Student: The target is a flavodoxin domain-containing protein from Propionibacteriaceae.

Target sequence: MPRILIVYSTRAGSTAHVANLLSNQFRTLGHDVGVASASADPAPNGEDLFVVGSGILASHWNKEALDWLREHQRQLAGRVALFNVCLTAQDPARRDEALEFNAEACGIVAPLASQTFAGKFKPEKVGFAQRLLLRAMRQKPQDHIDPAAIVGWARDLADAHL

Starting binder: QKFNPYELLDLLQYLAEVANNPGSEDYEDDLDEALENIDLAYDFLLENYDPEMEEILKVFKEFRKEFKKMKKEYKKKKKKK

Backbone model:
């Protein structure tokens, strides 16, 4: 039975949500799946596939996810796929830009695959500047999480590498 | 450092999460990271000034002021403990 470890770093919850969807699909396919935040410092233990993801801030992965990749890069070698979750990915014209946000992580490990998924924007959490900001940017709540794309990628990873 | 409009929204979402979780174990580190990214966004908006983005520039100026205040208040509470 192939064993998969999913490691993620999330700031607003969208990356955790995508990691959970990937996990559910791998389990549906009959794989043994561990899921952990990078902050919990999960230890690689001979898994057949690692799937590591991060949210994006200022074009960069979260530091804790990059640190986890650096710490474990020897154990991950040849068995890791990378993804990011960002609002940039919701725009088809910017998908190459969103994929490029993985560049730093790709420099740490040589991944089997590199992917980007759209996140969700929850303006009610923007608090004390919410009204001013929403008016200035003309934005409303947006949920562009695409379960079919996420499920399809989990299937593609399993087919190609497990 | 470049910012597309969606990156500004991702940053604003992060700022809200930090502000709404002052009890977080990582709060001081999160405030520091938030201020760094506010400065990056503010510098980008100044360097790439667009009159249509003036309100956004003012919003980031206000966030910088508020996050500095939050950090100062956190340090005062930490000294009393």
């Amino acid at each position: 039975m192939p064993r998969i470890l999913i490691v993620y770093s999330t700031r607003a919850g969208s990356t955790a949500h995508v990691a959970n969807l990937l996990s559910n699909q791998f389990r549906t396919l009959g794989h043994d799946v561990g899921v952990a935040s990078a902050s919990a410092d999960p230890a690689p233990n001979g898994e057949d596939l690692f799937v590591v993801g991060s949210g994006i801030l200022a074009s960069h992965w979260n530091k804790e996810a990059l640190d986890w990749l650096r710490e474990h890069q020897r154990q991950l070698a040849g068995r890791v796929a990378l993804f990011n979750v960002c609002l940039t990915a919701q725009d088809p014209a910017r998908r190459d830009e969103a994929l490029e946000f993985n560049a730093e992580a790709c420099g740490i490990v040589a991944p089997l695959a590199s992917q980007t998924f759209a996140g969700k924007f929850k303006p009610e959490k923007v608090g004390f500047a919410q009204r001013l900001l929403l008016r200035a940017m003309r934005q409303k709540p947006q949920d562009h999480i695409d379960p079919a794309a996420i499920v399809g990628w989990a299937r593609d990873l399993a087919d190609a590498h497990l | 450092q470049k910012f597309n409009p969606y990156e500004l929204l991702d940053l604003l979402q992060y700022l809200a999460e930090v502000a709404n979780n002052p009890g977080s174990e990582d709060y001081e580190d999160d405030l520091d990271e938030a201020l760094e990214n506010i400065d990056l966004a503010y510098d980008f908006l100044l360097e790439n000034y667009d009159p249509e983005m003036e309100e956004i520039l003012k919003v980031f100026k206000e966030f910088r002021k508020e996050f500095k205040k939050m950090k100062k208040e956190y340090k005062k509470k930490k000294k009393k403990k």

Tutor: Every structure and outcome here is a computed prediction, not a laboratory measurement.

Student: Does binding survive p.Glu17Ser + p.Asn37Gln intact?

Tutor: Yes, it is predicted to stay about the same. Binder position 17 trades a salt bridge with target Lys125 for a hydrogen bond to the backbone of target Arg11. Gln37 only grazes target Ala58, where Asn37 lay against target Leu57. The starting design remains the parent.

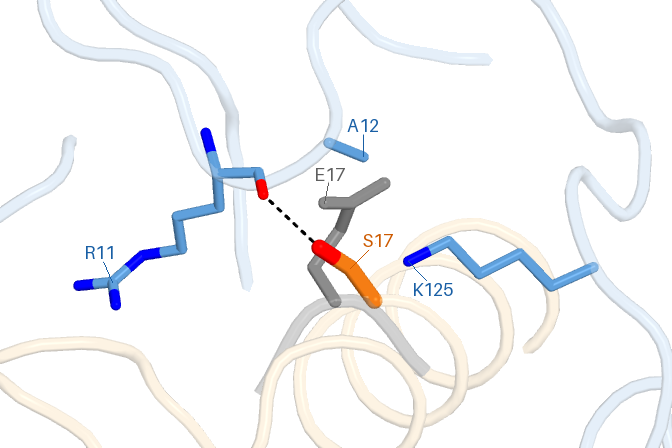
Close-up of p.Glu17Ser with target Arg11, Ala12 and Lys125, showing the old side chain in gray, the new in orange and target residues in blue. Here and below, any dashes link polar atoms that lie close in one sampled model; a bond that most other predictions lack is treated as absent in the text.

Student: How would a binder carrying p.Tyr6Asn + p.Ile56Val fare against the parent?

Tutor: Likely far worse. In the parent, Tyr6 of the first helix spreads across target Leu87, Thr88, Gln90, Asp91 and Arg94, while Ile56 of the third meets target Met137. Both replacements are smaller and plausibly cover less, but the mutant cannot be placed reliably, so neither can be singled out.

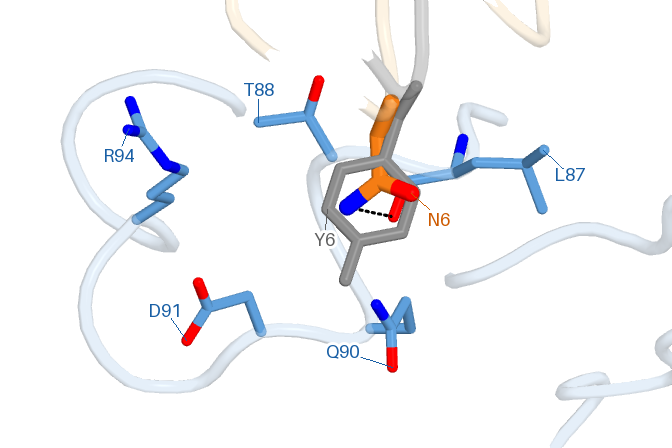
Close-up of p.Tyr6Asn with target Leu87, Thr88, Gln90, Asp91 and Arg94.

Student: Is p.Gln13Trp favourable or unfavourable for binding?

Tutor: Unfavourable, by prediction. The binder's Trp13 still touches target Ala12 and Phe121 but loses glutamine's hydrogen bond to the backbone of target Lys122. New contacts elsewhere do not compensate. The large ring may fit poorly between these target loops.

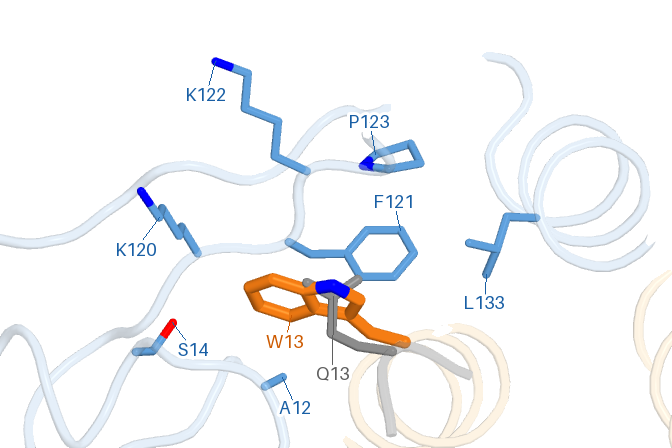
Close-up of p.Gln13Trp with nearby target residues, including Ala12, Phe121 and Lys122.

Student: Does the p.Ala16Leu + p.Val59Phe mutant hold the target more tightly?

Tutor: Seemingly not; its predicted grip loosens. Binder position 16 moves from target Lys125 and Val126 to Gln130. In the third helix, position 59 keeps target Leu132 but exchanges Leu133 for Ala129. The extra hydrophobic bulk may shift the fit, though either mutation could be responsible.

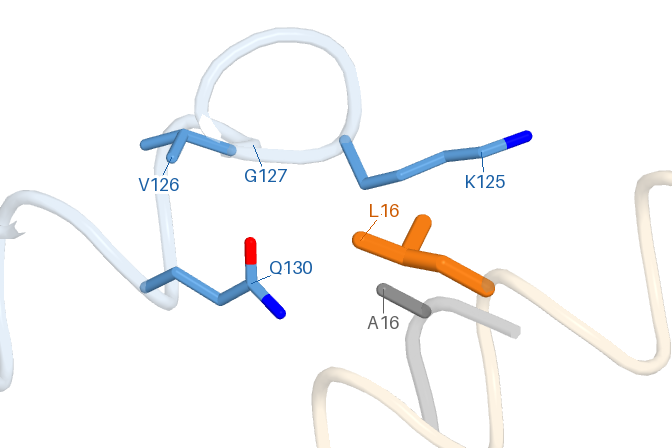
Close-up of p.Ala16Leu with target Lys125, Val126, Gly127 and Gln130.

Student: Does binding come through p.Gln13Val intact?

Tutor: Yes, and it is predicted to improve. The binder's Val13 keeps only the contact with target Phe121, while binder Asp10 now reaches target Cys86 and binder Ala19 reaches target Phe128. The hydrogen bond to target Lys122 goes here too, so tryptophan's trouble was probably its size. This mutant becomes the parent.

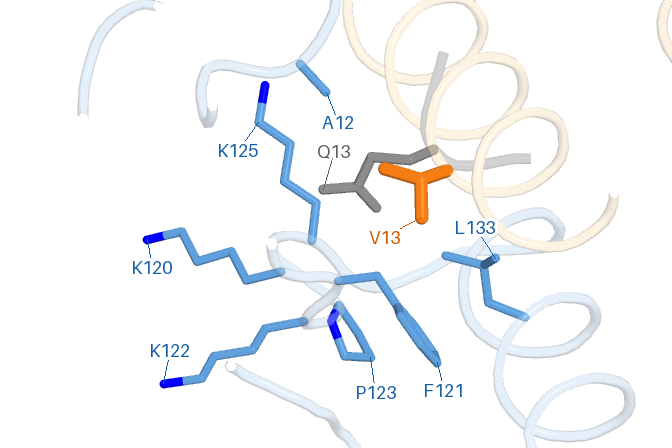
Close-up of p.Gln13Val with nearby target residues, including Ala12, Phe121 and Lys122.

Student: Were the binder to carry p.Leu9Arg, how would it compare?

Tutor: Likely worse than the parent. The binder's Leu9 merely brushes target Leu87, and Arg9 reaches target Met137 instead. Arginine forms no salt bridge there, so its charge is probably a burden among nonpolar neighbours.

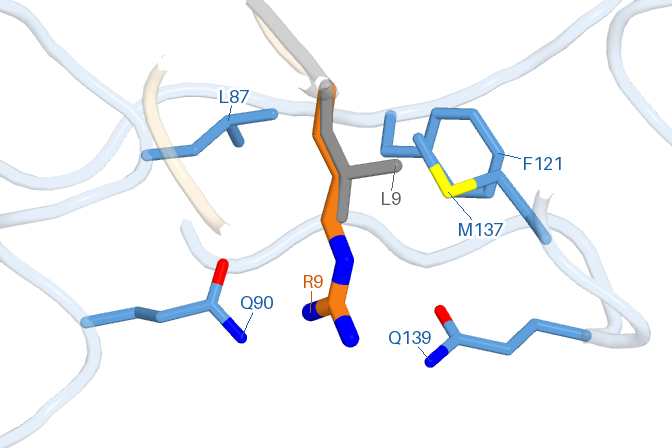
Close-up of p.Leu9Arg with target Leu87, Gln90, Phe121, Met137 and Gln139.

Student: Would you call p.Val59Thr + p.Met70Leu favourable or unfavourable?

Tutor: Strongly unfavourable in the prediction. The binder's Val59 rests against target Leu132, Arg135 and Ala136, whereas polar Thr59 only skims target Ala129 and Leu132. Binder Leu70 loses methionine's contact with target Phe128. Together they appear to loosen the third helix from this largely hydrophobic surface.

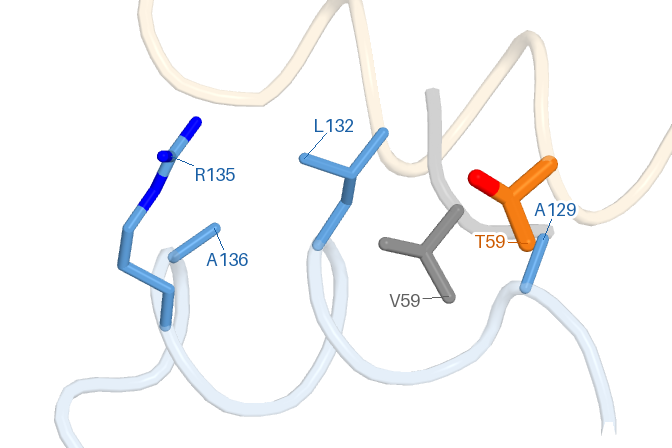
Close-up of p.Val59Thr with target Ala129, Leu132, Arg135 and Ala136.

Student: Does p.Asn37Tyr give a tighter hold?

Tutor: Seemingly yes, as modelled. From the binder's second helix, Asn37 touched only target Leu57, and Tyr37 covers Ala58 as well. A broad ring plausibly suits this nonpolar loop better than a small amide. This is the new parent, keeping Val13.

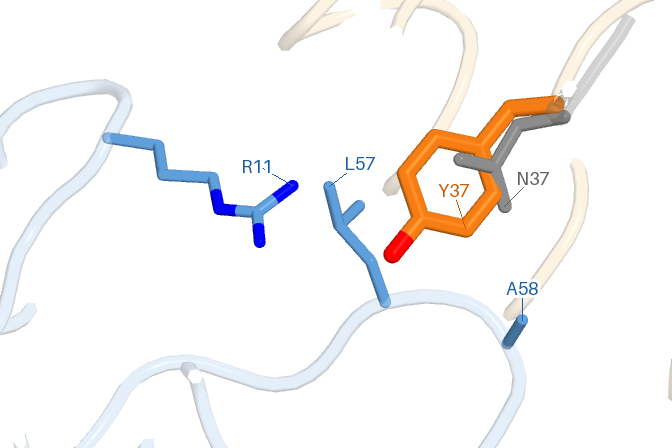
Close-up of p.Asn37Tyr with target Arg11, Leu57 and Ala58.

Student: Does binding survive p.Val13Ala?

Tutor: Yes, it is expected to be about unchanged. The binder's Ala13 meets target Phe121 just as valine does, with some contacts gained and lost elsewhere. A small nonpolar side chain seems sufficient. The parent keeps valine.

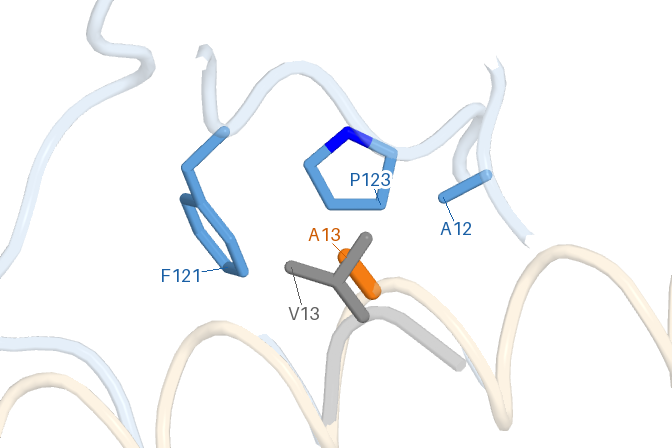
Close-up of p.Val13Ala with target Ala12, Phe121 and Pro123.

Student: How would the binder fare with p.Tyr6His?

Tutor: Likely worse than the parent. The binder's His6 hydrogen-bonds to target Gln90 and Asp91 and still touches target Leu87 and Thr88, but no longer reaches target Arg94. Tyrosine's broader coverage may be worth more than those bonds, which must compete with water.

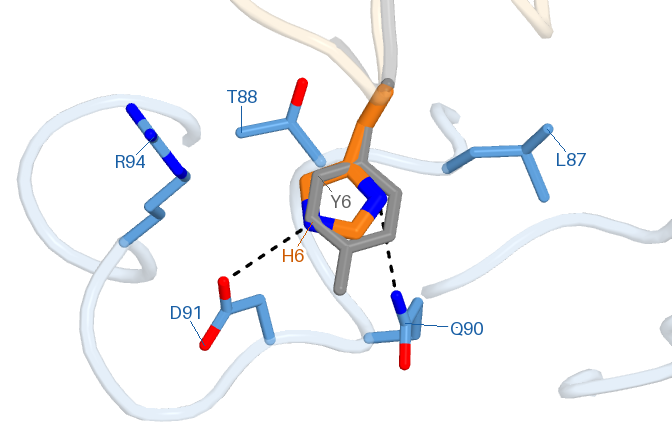
Close-up of p.Tyr6His with target Leu87, Thr88, Gln90, Asp91 and Arg94.

Student: Is p.Phe3Ile favourable or unfavourable?

Tutor: Highly unfavourable, the prediction says. Phe3, in the binder's opening loop, lies against target Ala58, while Ile3 finds no lasting contact. Binder Gln1 also loses its hydrogen bond to that alanine's backbone. The ring may hold the whole loop in place.

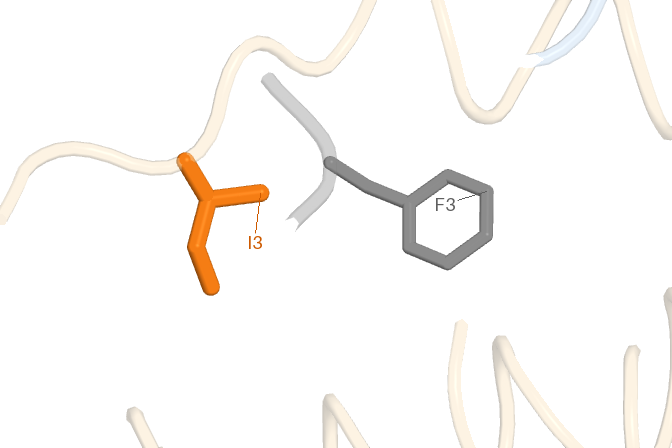
Close-up of p.Phe3Ile with the old binder laid onto the new pose and no target residue near enough to draw.

Student: Does the p.Tyr14Met mutant grip more tightly?

Tutor: Seemingly not; its predicted grip is far looser. The binder's Met14 touches target Arg11 and Leu57, as tyrosine does, so its partners alone don't explain the drop. Perhaps a flat, rigid ring supports them better than a flexible chain.

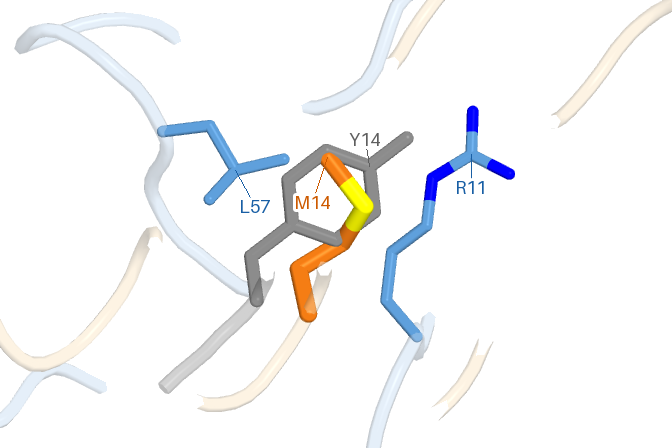
Close-up of p.Tyr14Met with target Arg11 and Leu57.

Student: Is binding intact after p.Leu12Met?

Tutor: Yes, it is predicted to hold about level. The binder's Met12 sits more firmly against target Leu133 and Ala136 than leucine does, but binder Ala16 loses touch with that same Leu133. Either hydrophobic side chain seems to serve, and the parent stays.

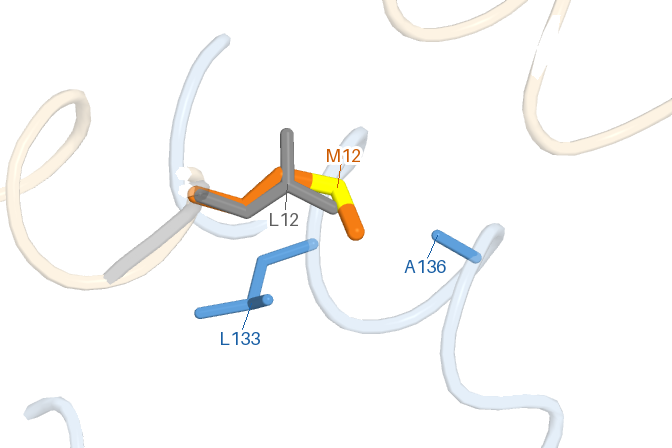
Close-up of p.Leu12Met with target Leu133 and Ala136.

Student: How would p.Glu7Asp + p.Leu9Trp compare with the parent?

Tutor: Likely far worse. The binder's shorter Asp7 keeps the hydrogen bonds to target Ser59 but loses target Phe101. Binder Trp9 adds target Leu87 to leucine's contact with Met137, and binder Gln1 lets go of target Ala58. Lost reach, added bulk or both could be to blame.

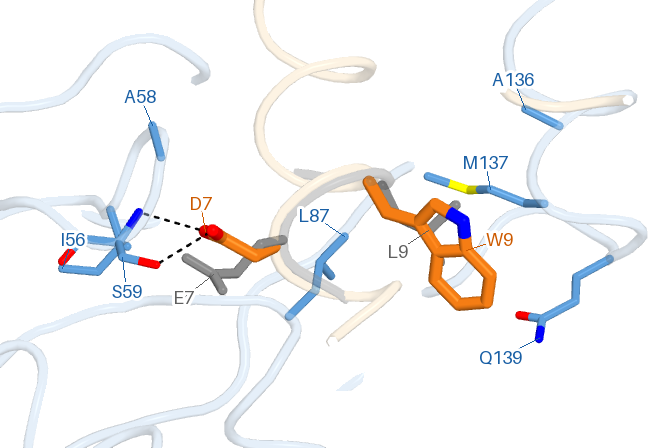
Close-up of p.Glu7Asp + p.Leu9Trp with nearby target residues, including Ala58, Ser59, Leu87 and Met137.

Student: Does p.Glu7Gln + p.Asp10Thr count as favourable or unfavourable?

Tutor: Very unfavourable, as computed. The binder's Gln7 removes a like-charge pairing with target Glu97 but loses the hydrogen bond to the backbone of target Ser59. Binder Thr10 gives up aspartate's bond to the backbone of target Leu87 and barely meets the surface. The two acids may be anchors, though their effects aren't separated.

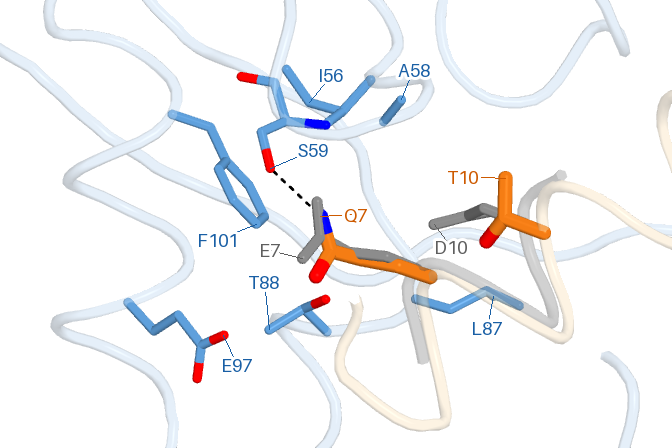
Close-up of p.Glu7Gln + p.Asp10Thr with nearby target residues, including Ser59, Leu87, Glu97 and Phe101.

Student: Does the p.Tyr14Trp + p.Ala16Gln mutant hold on more tightly?

Tutor: Seemingly yes, in the model. The binder's Trp14 keeps a ring against target Arg11 and Leu57. Where binder Ala16 touched target Leu133, Gln16 hydrogen-bonds to target Gln130 and the backbone of target Lys125 and Gly127. The pose shifts, bringing binder Pro5 and Tyr6 onto target Met137. Neither mutation can take sole credit, and both pass into the new parent.

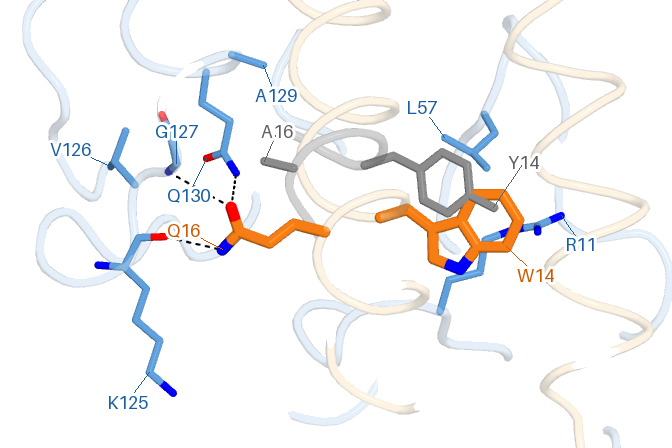
Close-up of p.Tyr14Trp + p.Ala16Gln with nearby target residues, including Arg11, Leu57, Lys125, Gly127 and Gln130.

Student: Does binding survive p.Glu17Tyr?

Tutor: Yes, with little predicted change. Glutamate and tyrosine at binder position 17 both touch only target Ala12. As with the earlier serine, this suggests a tolerant position. The parent is unchanged.

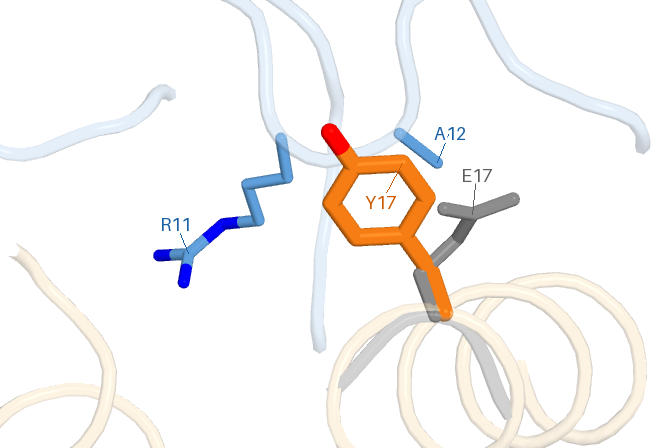
Close-up of p.Glu17Tyr with target Arg11 and Ala12.

Student: Which design comes out best overall?

Tutor: The one carrying p.Gln13Val + p.Tyr14Trp + p.Ala16Gln + p.Asn37Tyr. It is predicted to bind far better than the starting design, with a confidently modelled interface.

Its sequence is: QKFNPYELLDLLVWLQEVANNPGSEDYEDDLDEALEYIDLAYDFLLENYDPEMEEILKVFKEFRKEFKKMKKEYKKKKKKK

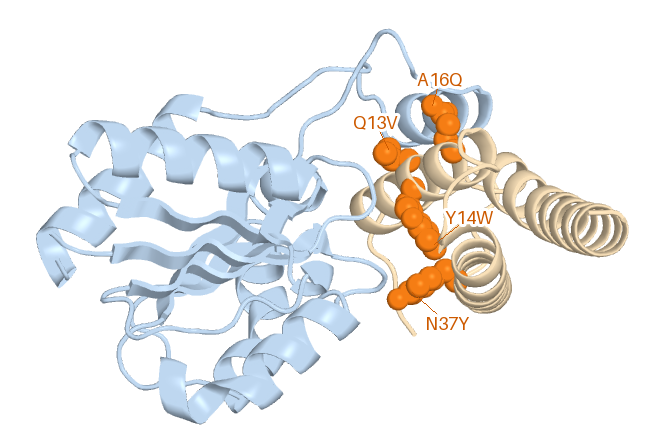
The whole final complex, with the target in pale blue, the binder in pale orange and side chains that differ from the start as orange spheres.

Student: What does this target want from a binder?

Tutor: The predictions favour an interface carried by the first helix and the loop before it, with well-placed aromatic rings. Those are binder Phe3 at target Ala58, Tyr6 across the target surface from Leu87 to Arg94, Trp14 or Tyr14 at target Arg11 and Leu57, and, from the second helix, Tyr37 over target Leu57 and Ala58.

They favour valine or alanine at binder position 13, facing target Phe121, and hydrophobic side chains at 9, 12 and 56, near target Leu133. On evidence from paired mutations only, they also favour polar side chains that reach the target's backbone: Glu7 to Ser59, Asp10 to Leu87, and Gln16 to Lys125 and Gly127. Binder position 17 looks permissive.

They disfavour losing the rings at binder positions 3 and 14, a smaller side chain at 6, arginine at 9 and tryptophan at 13. Changes to Val59 also look risky, although it was never mutated alone.